Q: The target is an S4 domain protein from Moorella: MPHPAGKDQYRTGKQPARCLKGLIMPSKNVPITTPSIRLDQFLKWAGIAATGGQAKAMIAGGLVRVNGQTEKRRSHPIGPGDEVEVKGDSYKLTAAPVD
The starting binder is an antibody Fv: VH: EVQLVQSGAEVKKPGASVKVSCKASGYTFTAHGIYWVRQAPGQGLEWIGEINPSLGNPNFNEKFKSRATLTVDTSTSTAYLELSSLRSEDTAVYYCARPGPKPYWGQGTLVTVSS VL: DIQMTQSPSSLSASVGDRVTITCKASQNIDDFLAWFQQKPGKAPKGLIYSASSLQSGVPSRFSGSGSGTDFTLTISSLQPEDFATYYCQQDFDPPLTFGQGTKVEIK

This is the structural model for those sequences.
């Protein structure tokens, strides 16, 4: 079983962050008022997941990418400038004025 | 700043329907979910459902699923709750809310159902 | 459905007292627990989210703790403006459910 991390110069079938055929992915800006937010809370509060449990299941199931990398840690912090992809939709976190 | 402003109080007969509006301002309407919660007089809080304004798919408390409709109008940044086949036990203050690290609530809409 | 049970249903305390309210979930909800304050005729106001995170603008005398099934809201030094009913709410699985409320009265 080969496990050379990063040594596979040909990851055939892997296309990070682009599930579309070379078109610019649709993106939605999502402003946040804090320096960071947990990934599971972001999915929930942005309305991508209906509950924290759903967000947890989506993340653990490998359905969520952060900056092109699959993220399985529900508590992973994200903030302005980060991009989250979920099932072909893209969300760009932006800074908003503090309420 | 973020505001959720709801429509005014309603008085209805049993069997009628009511539609409560919730106009949002001060934020990107499609970036956040909207919850609907009610509170009968002297009682606790009860979740009715939620809607994602971007996707348009509501989720309901099963108790209300057959009688409740949640919609949004993104051009006016307004969410709506419609509740049909009203009964006296539906008398309550109905709230919309935007969840988050700083949640925002509408001022509430009293719906009174009496014969 | 996940049931949320608060204790006590009501309490009376003096200004300056430490007040503790508990909330028990009928199953594990991790840290997906929020606390709200509600005064008569007003909408609820968020106090705590994710079990222990203080909402912006909420006085530091409020704190939350717990995970799994057992949660606590603490007011370290009760103030006259803390007369209210307090609710816990789980956001782990639908339907989202609230505790029955704890009414705090000042002697």
């Amino acid at each position: 079983m080969p496990h050379p991390a990063g040594k596979d110069q040909y990851r055939t079938g892997k296309q990070p962050a682009r599930c579309l055929k070379g078109l610019i992915m649709p993106s939605k800006n999502v402003p946040i008022t804090t320096p960071s937010i947990r990934l599971d809370q972001f999915l929930k509060w942005a309305g991508i997941a209906a509950t924290g449990g759903q967000a947890k299941a989506m993340i653990a199931g490998g359905l969520v990418r952060v900056n092109g990398q699959t993220e399985k840690r529900r508590s992973h912090p994200i903030g302005p400038g980060d991009e989250v992809e979920v099932k072909g939709d893209s969300y760009k976190l932006t800074a908003a004025p503090v309420d | 700043e973020v505001q959720l402003v709801q429509s005014g109080a309603e008085v209805k007969k049993p069997g009628a329907s009511v539609k409560v509006s919730c106009k949002a301002s001060g934020y990107t309407f499609t970036a956040h979910g909207i919850y609907w919660v009610r509170q009968a007089p002297g009682q606790g809080l009860e979740w009715i459902g939620e809607i994602n304004p971007s996707l348009g798919n509501p989720n309901f408390n099963e108790k209300f699923k057959s009688r409740a409709t949640l919609t949004v109008d993104t051009s006016t940044s307004t969410a709506y709750l419609e509740l049909s086949s009203l009964r006296s036990e539906d008398t309550a203050v109905y709230y919309c809310a935007r969840p988050g690290p700083k949640p925002y609530w509408g001022q509430g809409t009293l719906v009174t159902v009496s014969s | 459905d996940i049931q949320m049970t608060q204790s006590p249903s009501s309490l009376s305390a003096s200004v300056g007292d430490r007040v503790t309210i508990t909330c028990k979930a009928s199953q594990n909800i991790d840290d997906f627990l929020a606390w709200f304050q509600q005064k008569p005729g007003k909408a609820p106001k968020g106090l705590i989210y994710s079990a222990s995170s203080l909402q912006s603008g909420v006085p530091s005398r409020f704190s939350g703790s717990g995970s799994g099934t057992d949660f606590t809201l603490t007011i370290s030094s009760l103030q006259p403006e803390d007369f209210a009913t307090y609710y816990c709410q789980q956001d782990f699985d639908p339907p989202l459910t609230f505790g029955q409320g704890t009414k705090v009265e000042i002697k």
Where do they meet?

A: The site includes the target's helical residues Asp40, Gln41, Lys44, Trp45, Gly52 and Lys56, and its loop residues Arg38, Gly47, Ala50, Thr51 and Arg74. The light chain faces most of the charged residues, while the heavy chain lies around Trp45, Gly47 and Ala50. Numbering is sequential along each chain and follows no antibody scheme. All structures and effects on binding here are computed predictions, not measurements.

Q: Light Ser50, in CDR-L2, hydrogen-bonds to target Gln41. What happens to affinity when S50V is introduced?

A: Predicted affinity rises, and the mutation is kept. Valine gives up the hydrogen bond and rests against target Arg38 and Gln41. Covering the carbon stems of these polar side chains is probably worth more than the serine's bond.

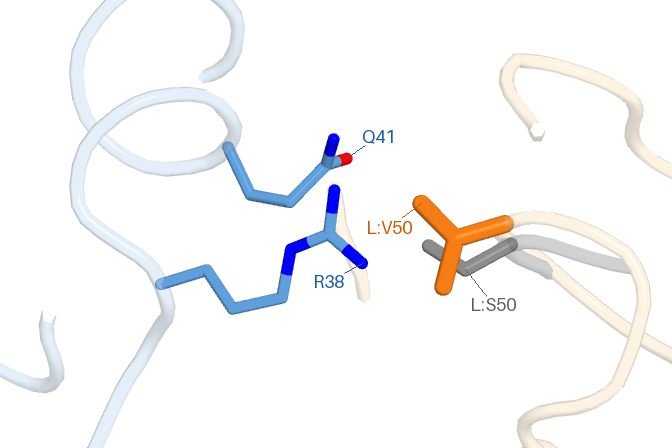
Light S50V beside target Arg38 and Gln41, with the old side chain gray, the new one orange and target residues blue. Only one of the repeated predictions is pictured each time, with dashes for its possible hydrogen bonds; the text follows the consensus of the predictions, so the two can differ.

Q: Heavy Asn52 hydrogen-bonds to the backbone of target Gly47, heavy Pro101 lies against target Ile37 and Trp45, and light framework Tyr49 grazes target Gln41. Does combining heavy N52D, heavy P101L and light Y49W improve or worsen binding?

A: It worsens predicted binding, so all three are dropped. No reliable bound arrangement emerges, leaving no contacts to explain the loss, and no single mutation can be blamed.

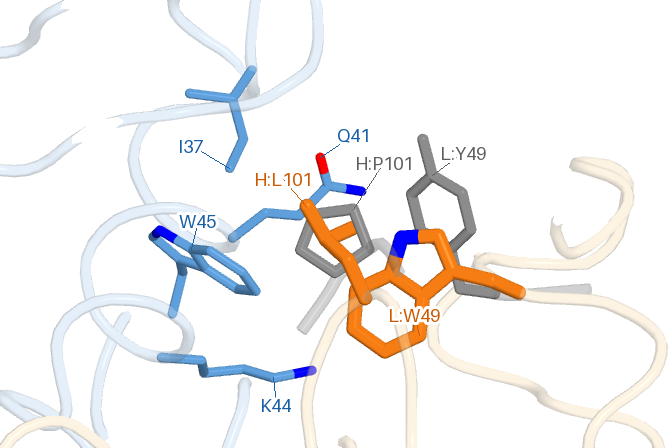
Heavy P101L and light Y49W with target Ile37, Gln41, Lys44 and Trp45.

Q: Light Asp30, in CDR-L1, forms a salt bridge with target Lys56. Does D30Q tend to improve or spoil binding?

A: It spoils predicted binding badly, and Asp30 stays. The variant cannot be placed on the target with confidence. Neutral glutamine cannot form a salt bridge, which suggests that this charge pair is an important anchor.

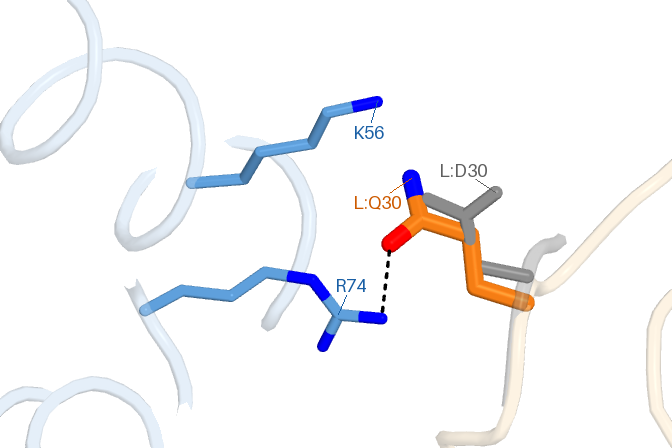
Light D30Q with target Lys56 and Arg74.

Q: In the same loop, light Phe32 sits against target Gly52 and Arg74. Does F32Y represent an improvement?

A: Yes, a large predicted improvement, and it is carried forward. Tyrosine hydrogen-bonds to target Asp40, Arg74 and the Gly52 backbone, and fits against those residues and Lys56. The only addition is a hydroxyl, which can both donate and accept hydrogen bonds. It likely satisfies the polar groups around the ring while preserving the aromatic packing.

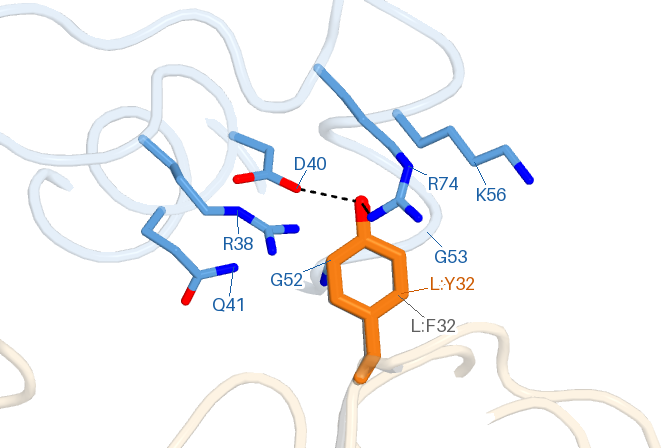
Light F32Y among target Asp40, Gly52, Lys56 and Arg74.

Q: Light Asp30 and Tyr32 make those contacts, and light Leu96, in CDR-L3, touches target Thr51. Does a design with light D30V, Y32G and L96P show enhanced affinity over the best design so far?

A: No, predicted affinity is greatly diminished, and the design is discarded. It has no dependable binding pose. Removing both the salt bridge and the tyrosine is a plausible cause, though proline might also distort CDR-L3.

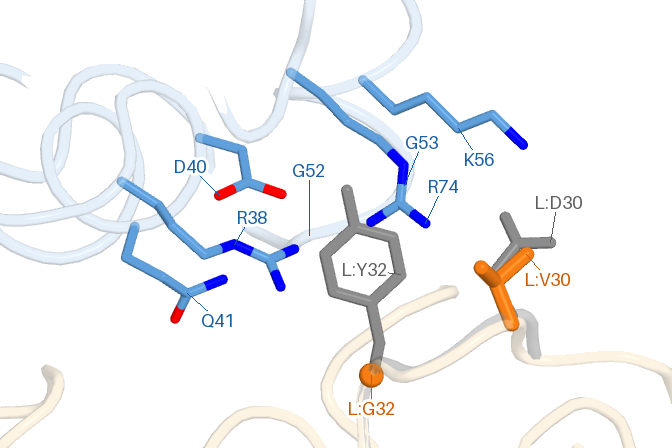
Light Y32G and D30V laid onto the earlier design's pose, near target Asp40, Gly52, Lys56 and Arg74.

Q: Heavy Ala31 contacts target Val30, and light Asp31, next to Tyr32 and its hydrogen bonds, forms salt bridges with target Arg38 and Arg74. Is a design with heavy A31Y, light D31E and light Y32M predicted to bind more strongly?

A: No, it is predicted to bind far more weakly and is set aside. Its placement on the target is uncertain. Methionine cannot reproduce the tyrosine's hydrogen bonds, which may explain the drop, but the other mutations could contribute.

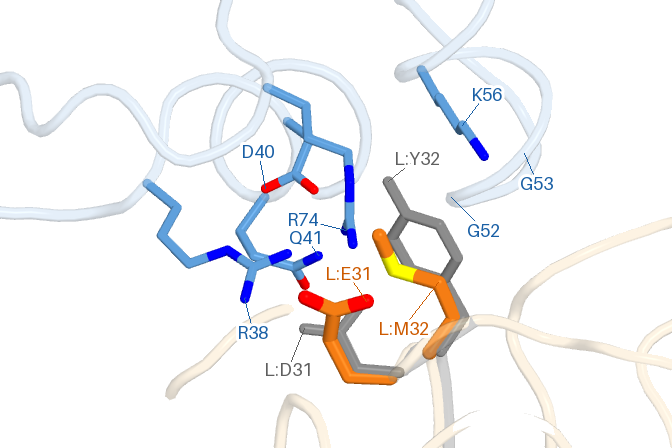
Light Y32M and D31E laid onto the earlier design's pose, near target Arg38, Asp40, Gly52 and Arg74.

Q: Heavy Gly56, in CDR-H2, has no consistent contact with the target. What happens to affinity with G56S?

A: Computed affinity holds steady, and glycine stays. Serine finds no stable partner either. Elsewhere, heavy Ser54 loses its hydrogen bond to target Lys28 and heavy Lys102 stops packing against target Asp99, so those contacts may count for little.

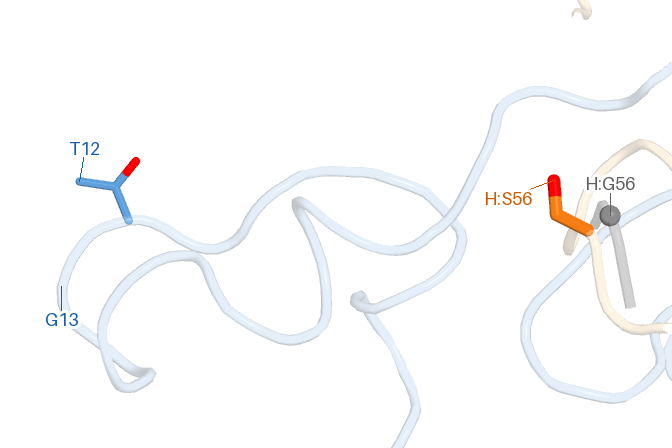
Heavy G56S with target Thr12 and Gly13.

Q: Heavy Gly33, in CDR-H1, makes a backbone-to-backbone hydrogen bond with target Trp45. Can you tell me whether G33A improves or worsens binding?

A: It improves modelled binding and joins the best design so far. The backbone bond persists and heavy Lys102 loses its packing against target Asp99, so the contacts do not explain the gain. Alanine is less flexible than glycine and may steady the loop.

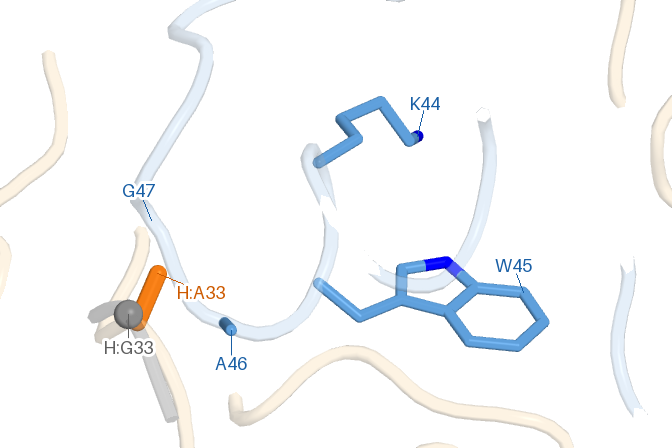
Heavy G33A with target Lys44, Trp45, Ala46 and Gly47.

Q: Heavy Ser54, in CDR-H2, hydrogen-bonds to target Lys28. Does S54A tend to improve or spoil binding?

A: It seems to do neither in the prediction, so serine remains. Alanine only brushes Lys28. The lost bond is apparently dispensable, perhaps because water serves the lysine equally well.

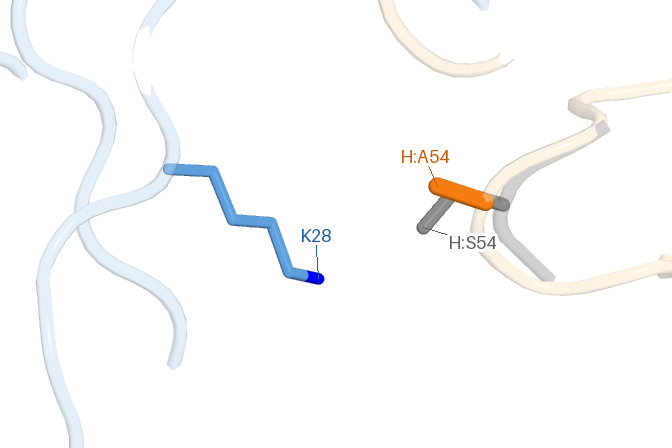
Heavy S54A beside target Lys28.

Q: Heavy Ala31 now lightly touches target Val30, Trp45 and Ala46, light Ser52 has no regular target contact, and light Pro94 rests on target Thr51. Do heavy A31P, light S52T and light P94K together represent an improvement?

A: Yes, a predicted improvement, and all three are kept. Heavy Pro31 settles against target Ala46, light Lys94 maintains the Thr51 contact, and light Thr52 still has no steady partner.

The heavy chain's other contacts shift too. Its His32 and Arg98 now lie against target Trp45, and His32 hydrogen-bonds to that residue's backbone. Meanwhile heavy Ala33 loses its backbone bond, and heavy Glu50 and Asn52 stop packing against target Ala50 and Gly47, respectively. A better fit around the tryptophan may explain the gain, but no one mutation can be credited.

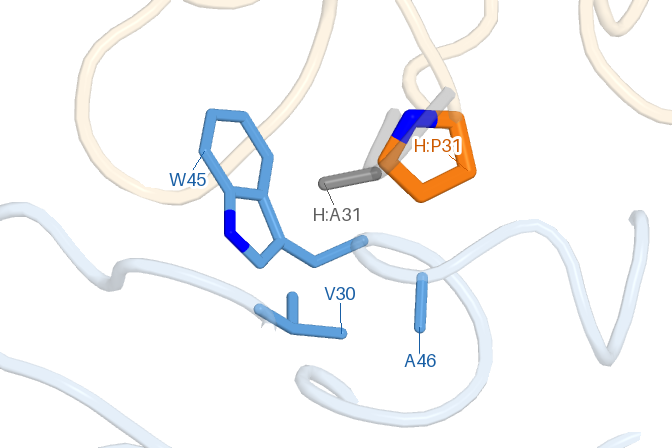
Heavy A31P with target Val30, Trp45 and Ala46.

Q: With heavy Pro31 against target Ala46, does P31D show enhanced affinity over the best design so far?

A: No, predicted affinity is diminished, and proline stays. Aspartate only skims target Lys28, Asn29 and Ala46. The heavy His32 bond and heavy Arg98 contact with target Trp45 disappear, and heavy Pro101 shifts from target Ile37 to Trp45. The rigid, nonpolar proline probably suits Ala46 better and helps position its neighbors.

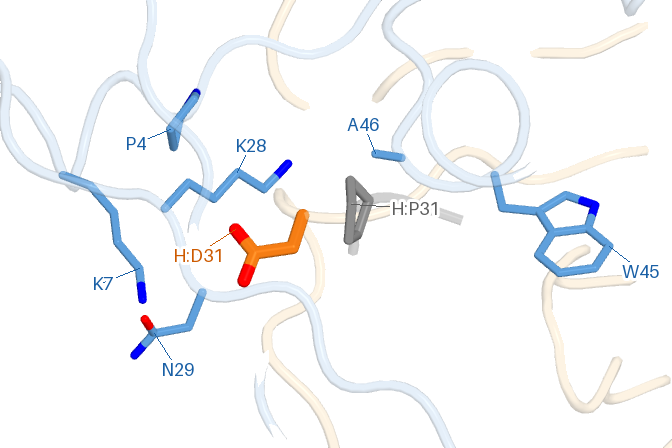
Heavy P31D with target Lys28, Asn29, Trp45 and Ala46.

Q: Heavy Asn59, in CDR-H2, just reaches target Ala50. Is N59Q predicted to bind more strongly?

A: No, predicted binding appears comparable, and the mutation is not adopted. Glutamine makes no lasting contact, and there was probably little to lose.

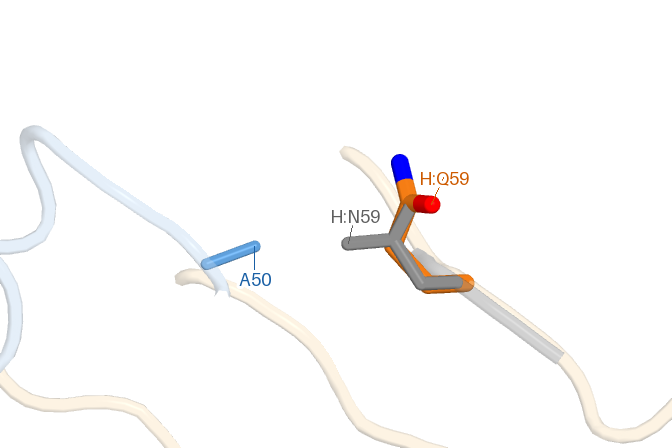
Heavy N59Q near target Ala50.

Q: Heavy Glu50 grazes target Ala50, heavy Lys102 grazes target Thr33 and Asp99, and light Val50 lies against target Arg38 and Gln41. What happens to affinity with heavy E50F, heavy K102N and light V50Y?

A: Predicted affinity falls, so none is kept. Heavy Phe50 presses on target Ala50, heavy Asn102 brushes target Thr33, and heavy Pro101 gains contact with target Gln41. Light Tyr50 retains valine's contacts and adds hydrogen bonds to target Asp40 and the Gln41 backbone. These added contacts do not explain the decline. Accommodating the large rings might cost more than it returns, but the mutations' effects cannot be separated.

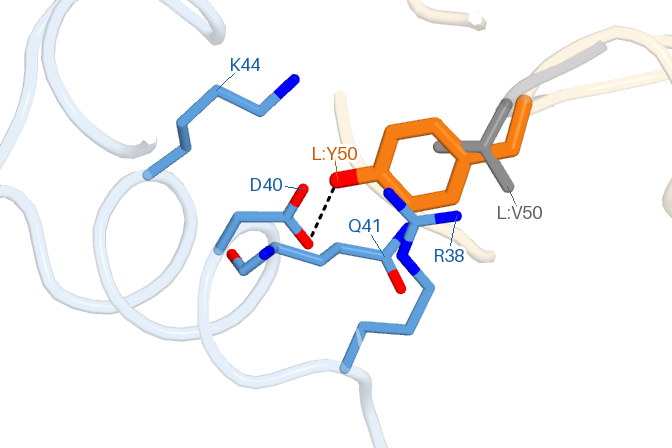
Light V50Y with target Arg38, Asp40, Gln41 and Lys44.

Q: Light Asp93, in CDR-L3, has a glancing contact with target Thr51. Does D93T improve or worsen binding?

A: Neither; it looks neutral in the prediction, and aspartate stays. Threonine touches Thr51 just as faintly, suggesting that the charge matters little here.

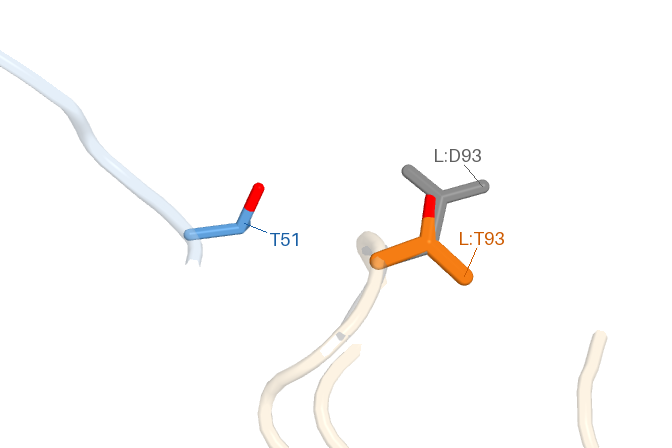
Light D93T beside target Thr51.

Q: Light Asp31 forms salt bridges with target Arg38 and Arg74, but also sits near the like charge of target Asp40. Does D31N tend to improve or spoil binding?

A: It tends to spoil predicted binding, so aspartate is retained. Asparagine makes only a hydrogen bond to Arg74, and heavy Asn52 loses its bond to the target's Gly47 backbone. Since the two side chains are similar in size, attraction to the arginines probably outweighs repulsion from Asp40.

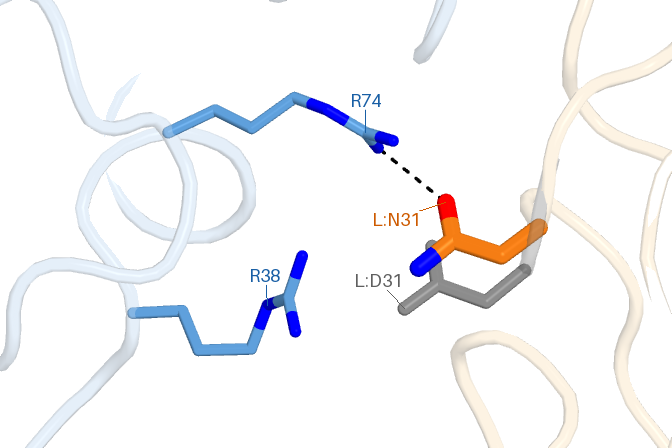
Light D31N with target Arg38 and Arg74.

Q: Heavy Tyr104, in CDR-H3, now scarcely reaches target Asp99. Does Y104K represent an improvement?

A: No, computed binding is neither better nor worse, and tyrosine remains. Despite its opposite charge, lysine forms no steady contact. Asp99 ends the target chain and may be too mobile to hold a salt bridge.

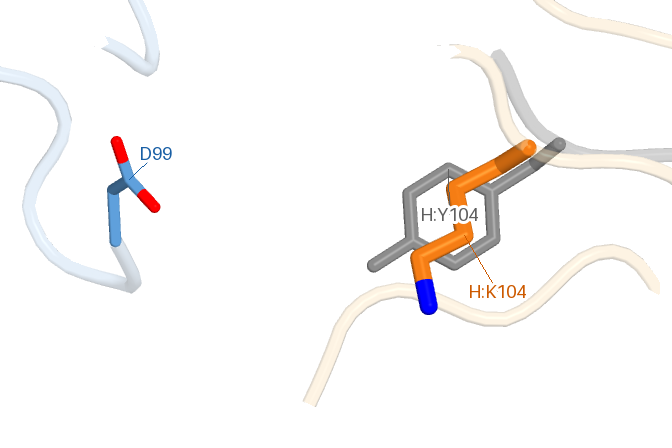
Heavy Y104K near target Asp99.

Q: Which design is best overall?

A: The one carrying heavy A31P and G33A with light F32Y, S50V, S52T and P94K. It is predicted to bind far better than the starting design, and its interface is modelled with confidence.
Its sequence is: VH: EVQLVQSGAEVKKPGASVKVSCKASGYTFTPHAIYWVRQAPGQGLEWIGEINPSLGNPNFNEKFKSRATLTVDTSTSTAYLELSSLRSEDTAVYYCARPGPKPYWGQGTLVTVSS VL: DIQMTQSPSSLSASVGDRVTITCKASQNIDDYLAWFQQKPGKAPKGLIYVATSLQSGVPSRFSGSGSGTDFTLTISSLQPEDFATYYCQQDFDKPLTFGQGTKVEIK

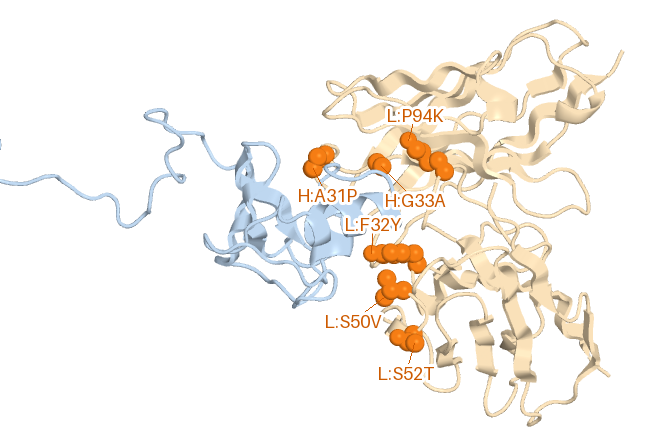
The whole final complex, with the target pale blue, the binder pale orange and side chains that differ from the start as orange spheres.

Q: What does this target want from a binder?

A: The predictions favor an interface anchored by CDR-L1. They call for aspartates at light 30 and 31, facing target Lys56, Arg38 and Arg74, and tyrosine at light 32, bonding to target Asp40, Arg74 and Gly52. At light 50, nonpolar valine is preferred to serine. Light Asp91 pairs with target Lys44 and, with light Phe92, makes backbone bonds along target Thr51 to Gly53, though neither position is tested by mutation.

On the heavy chain, the predictions favor compact residues that restrict the backbone, Pro31 and Ala33, in an arrangement where His32 and Arg98 lie against target Trp45.

They argue against neutralizing either CDR-L1 aspartate or placing aspartate at heavy 31. Designs that replace light Tyr32 or add bulk at light 49 or 50 also fare worse, though always alongside other mutations. The substitutions at heavy 54, 56, 59 and 104 and light 93 make little predicted difference, so the priority is to preserve the CDR-L1 charge pairs, the tyrosine's hydrogen bonds and the fit around target Trp45.